# A minibinder against an Archease domain-containing protein

The binder covers a mixed surface on an Archease domain-containing protein from Neoptera: a helix bearing hydrophobic and acidic side chains, and nearby loops offering aromatic rings, backbone groups and charges of both signs. The 66-residue binder meets it mainly through an N-terminal loop and helix 2.

Target sequence: MEVEFSKENFLLPETKYEYLDHTADVQLHAWGNSLQEAFEQCGVSMFGYMTELDYVSVEHCYEIEAKGDDLEGLLFHFLDELLFLFSAEPFLVCKKLEITKFDLENFEIVCRCYGEPFELGKHPQGTEVKAITYSAMQIVQNVEASNYEVFVIIDI

Starting binder: QENSWANFVNYSPEEMALFEEYLEENGITLDEDDEEFWRAFMVFRFFLYRGERHSPRLRRYFRRRR

A model of the two together, with the target as the first chain:
Amino acid sequence: MEVEFSKENFLLPETKYEYLDHTADVQLHAWGNSLQEAFEQCGVSMFGYMTELDYVSVEHCYEIEAKGDDLEGLLFHFLDELLFLFSAEPFLVCKKLEITKFDLENFEIVCRCYGEPFELGKHPQGTEVKAITYSAMQIVQNVEASNYEVFVIIDI
Amino acid sequence: QENSWANFVNYSPEEMALFEEYLEENGITLDEDDEEFWRAFMVFRFFLYRGERHSPRLRRYFRRRR
């Protein structure tokens, strides 16, 4: 669902993700000072594989919901809803993700997704992401160091 | 740098055949020279990969294109 937001002084977080080789697929590796940030970074990294985010303008904001039966299922369905946002209407390439509800008791996420529709000719062509997988999915929580990491293999 | 949907969408002949069969079954005509063809293919494949070929979300998308 599209939501209103202010474009003035719109801030982007620093990049906290990387791509790792994994046979014919790619592994997203993202981190943060909270599990919420690591999830946000992981989602942005998926779009960063499909295009160059520097060419993406923040024109629209869409809100999504994701639910899971456990933490890994929540991460999976969060990324899958983001992929649906890209693969179907509104075809959004997300430059920033802002989780506004991160409920680890009921495994629910509400997230604001900032970007614009993907357009060949405007956005450099990267590699299409076809699906999220559970293969080697890992969520690392180092509470003492305030360091949280996620690893997700995506099907390309 | 070639900016075409056919080059961005990394499809297999099997996936395309299933999509074309789906279009025929639902009375939908789309031209592969049109952007709409490739966006519809990506929607179809999204549900195909999840074993959800009969999903209400998929049917709703294509119902507007009949």

All structures and binding effects here are computed, not measured, and may be mistaken. Each round makes substitutions in the running best, initially the starting binder.

## Helix 2 and the N-terminal loop

I'm tempted to drop V43T. Would that mean missing a better binder? Yes, keep it; it is predicted to bind better. Valine in helix 2 rests against target A88. Threonine, similar in size but bearing a hydroxyl, preserves that contact and hydrogen-bonds to the backbone of target S87 through both its side chain and its backbone, which probably explains the gain. Binder F46 also gains contact with target S87, and binder Y61 with target F91, while binder R57 loses its salt bridge to target E81. V43T enters the running best.

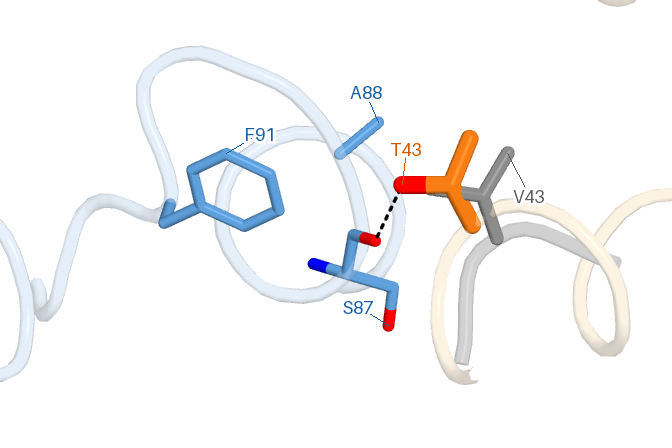
V43T beside target S87, A88 and F91, with the old side chain gray, the new one orange and target residues blue. Each close-up shows one of several predicted models, with close polar atoms joined by dashes; the discussion ignores those that don't recur across predictions.

Does Y49R confer improved recognition of the target? No, predicted recognition worsens sharply. This helix 2 tyrosine has no consistent partner in the running best, whereas arginine lies against target K130. Repulsion between their positive charges is the likely cause, and Y49 stays.

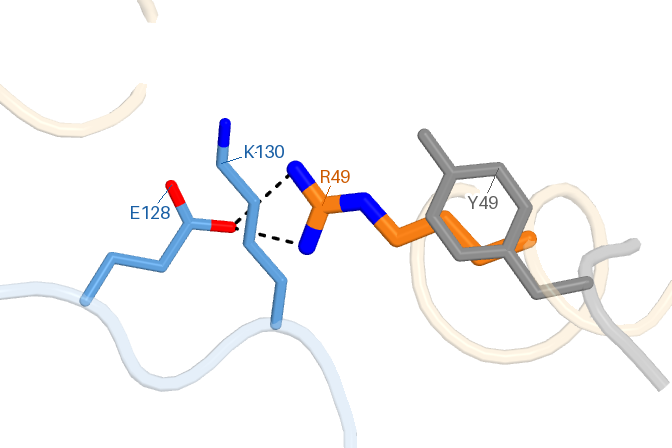
Y49R with target E128 and K130.

Tell me plainly whether N10A, M42Y and R50I together help or harm binding. They harm it severely in the prediction, and no reliable bound arrangement emerges. Beforehand, loop residue N10 makes backbone hydrogen bonds to target E128 and K130, while on helix 2, M42 only grazes the surface and R50 forms a salt bridge with target D80. Isoleucine cannot supply that charge and tyrosine may crowd its neighbours, but the effects cannot be separated.

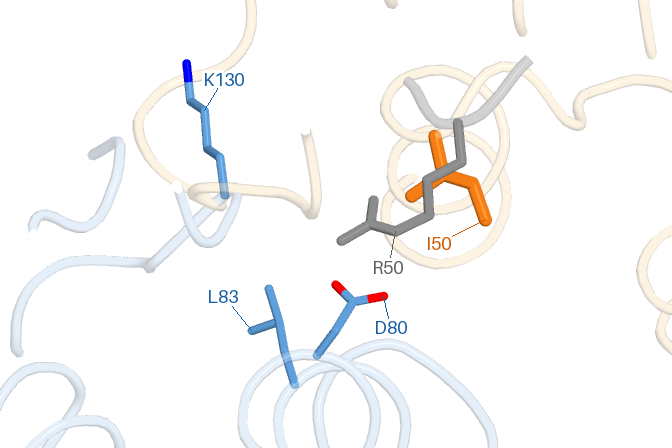
R50I laid onto the earlier design's pose, near target D80, L83 and K130.

Would dropping N7E mean missing a better binder? No, it is predicted to bind about the same. Asparagine and glutamate at this loop position both merely brush target Q125, so the new charge finds no partner. Target E128 gains contact with binder M42 but loses a backbone hydrogen bond from binder N10. The running best stands.

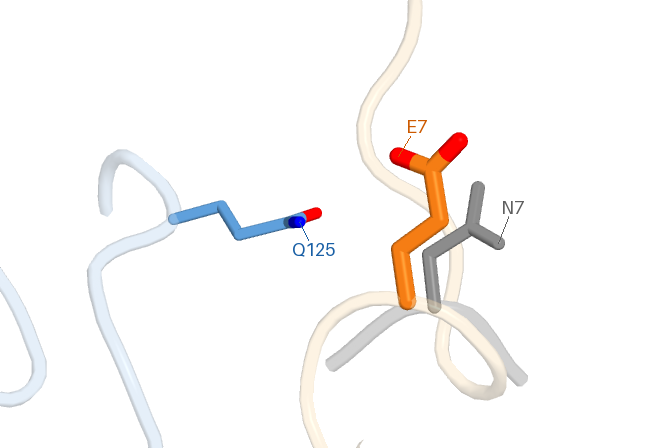
N7E beside target Q125.

Do R39Q, R45K and F46Y together improve recognition? Yes, modelled recognition improves, and all three helix 2 substitutions join the running best. Y46 preserves the ring's packing against target D80, L83, F84 and S87 and adds a hydrogen bond to D80. K45 keeps the salt bridge to target E128 without arginine's close approach to the positive target K130. Q39 still touches target F91 but gives up a hydrogen bond to the backbone of target F118.

Elsewhere, binder N10 and M42 gain contacts with target E128, and binder Y61 loses its packing against target F91. Reduced repulsion and the new hydrogen bonds could each contribute; this round isolates neither.

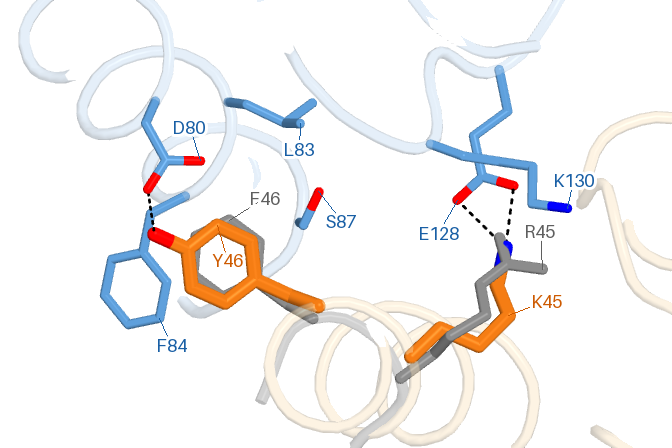
F46Y and R45K with target D80, L83, F84, S87, E128 and K130.

## The loop against the target's loops

Plainly, does F8K help or harm binding? It harms predicted binding, so F8 stays. The binder's phenylalanine nestles among target M50, F86, F118 and the stretch from Q125 to E128. Lysine reaches only target L120 and Q125, and hydrogen bonds from binder S4 and N10 disappear. Despite some new contacts elsewhere, a flexible, charged chain seems a poor replacement for a ring in this partly hydrophobic site.

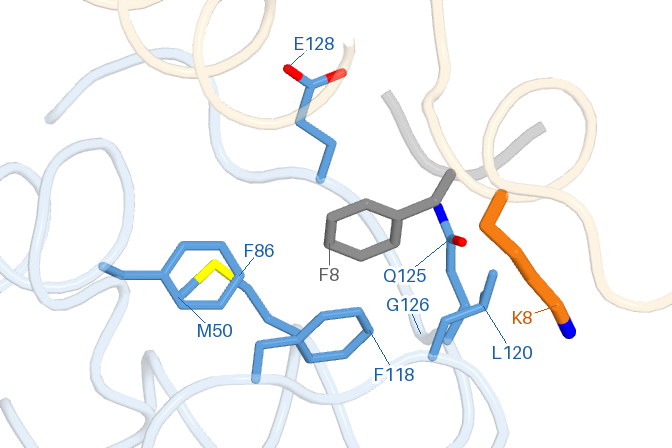
F8K among target M50, F86, F118, L120, Q125, G126 and E128.

If I drop S4E, do I miss a better binder? No, expected binding is about the same, and S4 stays. This loop position trades a backbone hydrogen bond to target Q125 for packing against target L120, suggesting that the bond is replaceable.

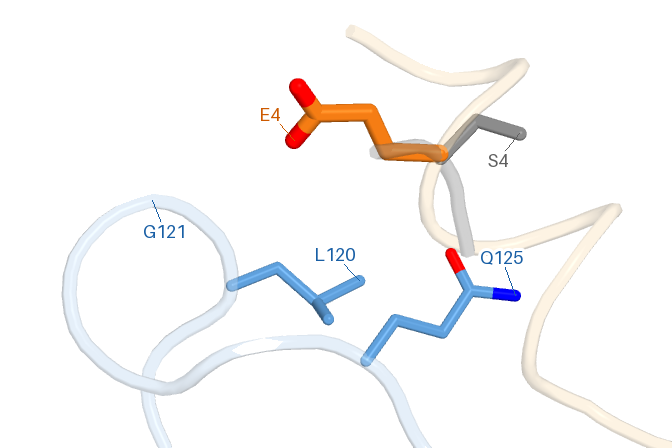
S4E near target L120, G121 and Q125.

## The helical face and its flanks

Do V9R, Q39S and Y46D confer improved recognition? No, computed recognition is far worse, and the binder cannot be placed with confidence. In the running best, V9 skims target E128, Q39 leans on target F91 and Y46 lies across the target helix. Aspartate removes that ring and would put a negative charge near target D80, a plausible cause, although the other substitutions may contribute.

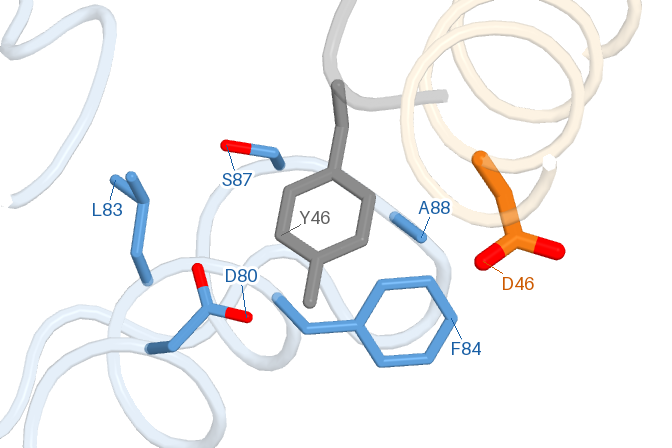
Y46D laid onto the earlier design's pose, with target D80, L83, F84, S87 and A88.

Tell me plainly whether L58V helps or harms. Neither, really, in the prediction. Neither hydrophobic side chain makes lasting contact with the target from this helix 3 position, and the substitution is not carried forward.

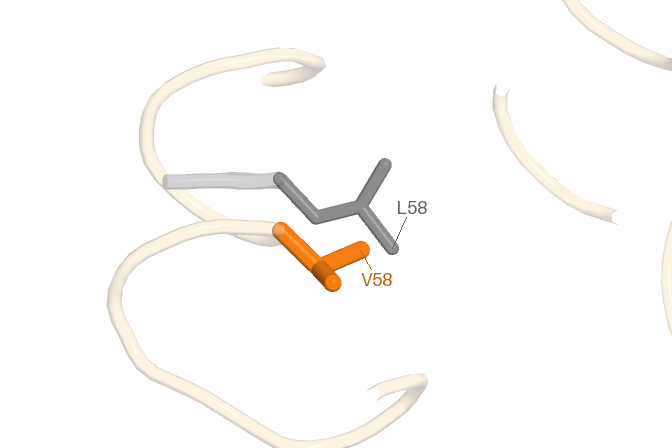
L58V, with no target residue close enough to be drawn.

I'm tempted to drop the combination of N3M, F8P and N10H. Would I miss a better binder? No, drop it; predicted binding declines. N3 has only glancing contacts to lose, but F8's extensive packing and N10's hydrogen bonds to target E128 also vanish. None of the new loop residues holds steadily to the target, and added contacts from binder M42 to target F86, S87 and F91 apparently do not compensate.

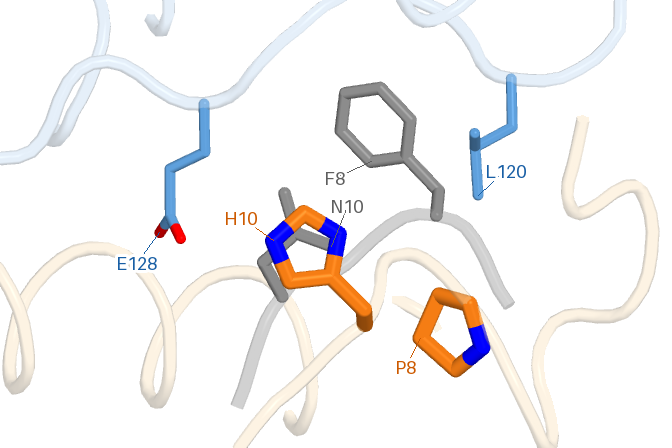
F8P and N10H near target L120 and E128, with the old binder laid onto the new pose.

Do Q39R, Y46F and Y61E improve recognition? No, predicted recognition is essentially unaffected, and the running best stands. R39 regains its hydrogen bond to the backbone of target F118, while F46 keeps the ring's packing but loses the bond to target D80. Position 61 on helix 3 stays marginal. Undoing two of the three earlier helix 2 substitutions at little cost hints that K45 matters most among them, though Y61E clouds the comparison.

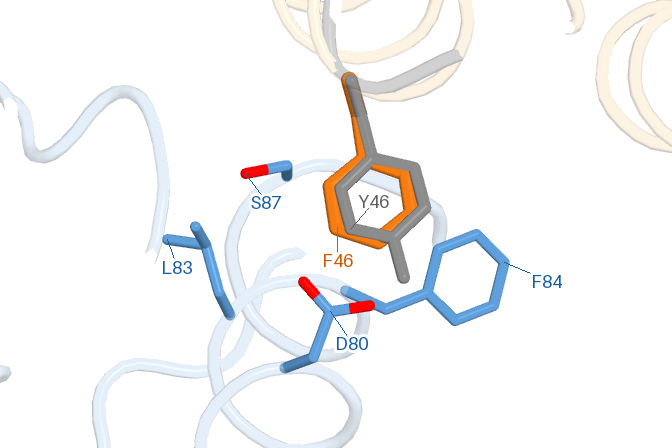
Y46F against target D80, L83, F84 and S87.

## Around target E128 and K130

Do V9K, Q39R and K45Y help or harm binding? They harm it greatly in the model. Binder position 9 goes from faint contact to none that lasts, and position 39 still meets target F91. Tyrosine at 45 rests on target K130 and forfeits the salt bridge to target E128, while binder S4, W5 and F8 each lose some contact. The missing charge pair is a reasonable suspect, but K45Y is not tested alone.

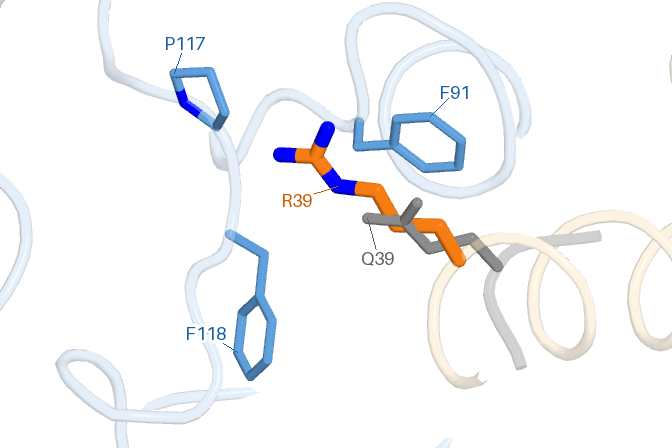
Q39R with target F91, P117 and F118.

Would discarding M42L, K45V and R57I mean missing a better binder? No, discard them; modelled binding declines. L42 keeps methionine's contact with target E128 and adds target F86 and S87. However, V45 cannot form the salt bridge to E128, I57 on helix 3 loses arginine's contact with target F84, and the binder loop rearranges its hydrogen bonds. This again fits a need for positive charge at 45, without proving it.

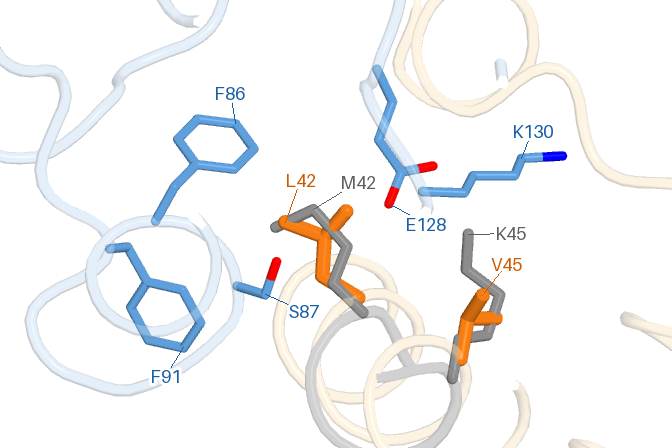
M42L and K45V with target F86, S87, F91, E128 and K130.

Do N3W, E15R and Y46Q confer improved recognition? No, predicted recognition falls steeply, leaving no trustworthy picture of the complex. E15 on helix 1 forms a salt bridge with target K130, which arginine would be expected to repel. Glutamine at 46 removes the ring lying on the target helix, and tryptophan adds bulk where N3 grazes target L120 and Q125. Any of these may contribute.

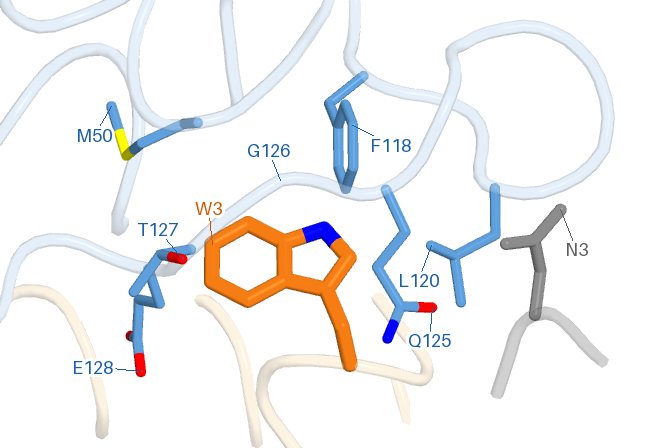
N3W laid onto the earlier design's pose, with target residues including F118, L120 and Q125.

## Hydrogen bonds across the interface

Tell me plainly whether V9L, N10R and T43I help or harm. They harm predicted binding and are set aside. L9 stays peripheral, like valine. R10 keeps a backbone hydrogen bond to target E128 but loses asparagine's side-chain bond, and its packing shifts from target K130 to T127. I43 touches target A88 and F91 but loses threonine's hydrogen bonds to target S87, a likely cost given the V43T result.

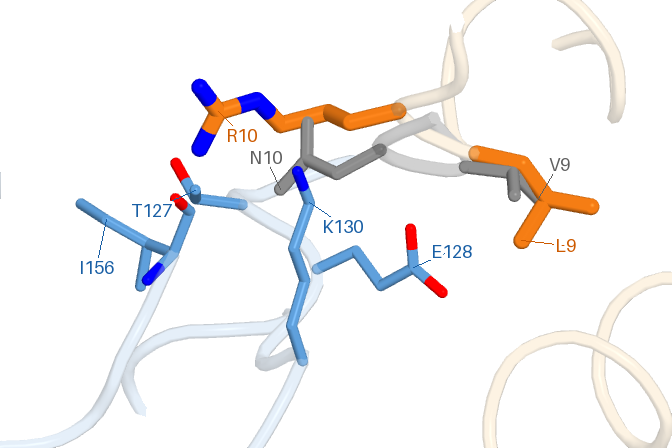
N10R and V9L near target T127, E128, K130 and I156.

Suppose I drop S4R, N10R and Y46F. Do I miss a better binder? No, computed binding is about the same, so none is kept. R4 exchanges a bond to target Q125 for contact with target L120, R10 again keeps the backbone bond to target E128, and F46 retains its packing without bonding to target D80. Tolerance of N10R here points toward T43I in the previous round, although the accompanying substitutions differ.

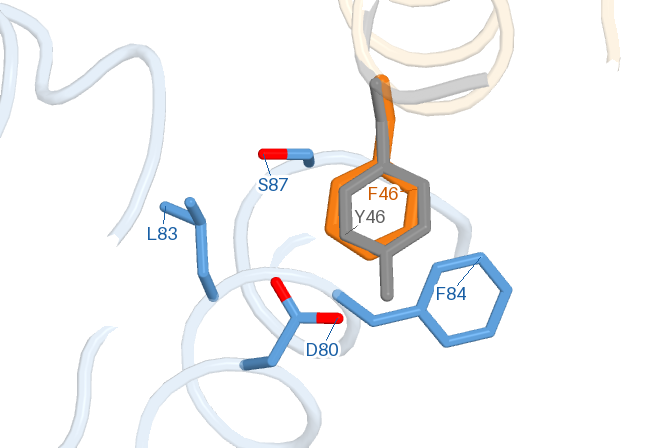
Y46F beside target D80, L83, F84 and S87.

## The interface as a whole

The best design carries R39Q, V43T, R45K and F46Y. It is predicted to bind far better than the starting binder, with a confidently modelled interface.

Final binder: QENSWANFVNYSPEEMALFEEYLEENGITLDEDDEEFWQAFMTFKYFLYRGERHSPRLRRYFRRRR

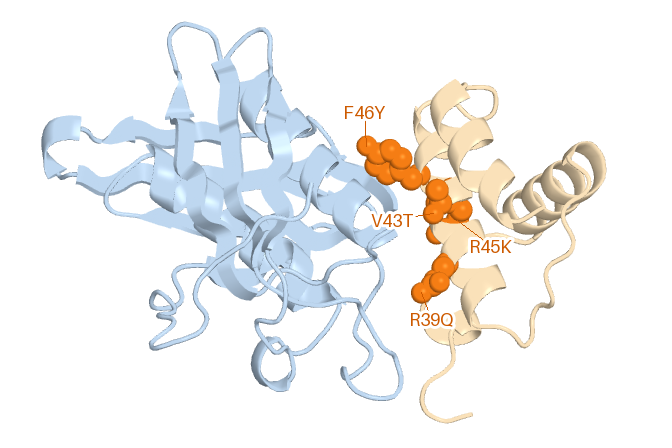
The final complex, with the target pale blue, the binder pale orange and side chains that differ from the start as orange spheres.

The predictions favor aromatic rings at two binder positions: F8 among target M50, F86 and F118, and tyrosine or phenylalanine at 46 against target L83 and F84. They also favor threonine at 43, whose hydroxyl reaches the backbone of target S87. Less directly, combined substitutions support complementary charges, with binder K45 facing target E128, binder R50 facing target D80 and binder E15 facing target K130, and a residue at 10 that preserves the backbone bond to target E128.

Binder positions 4, 7 and 58 tolerate the substitutions tried. The predictions argue against replacing either ring with a nonaromatic side chain, giving up those salt bridges, or placing arginine at 49 beside target K130.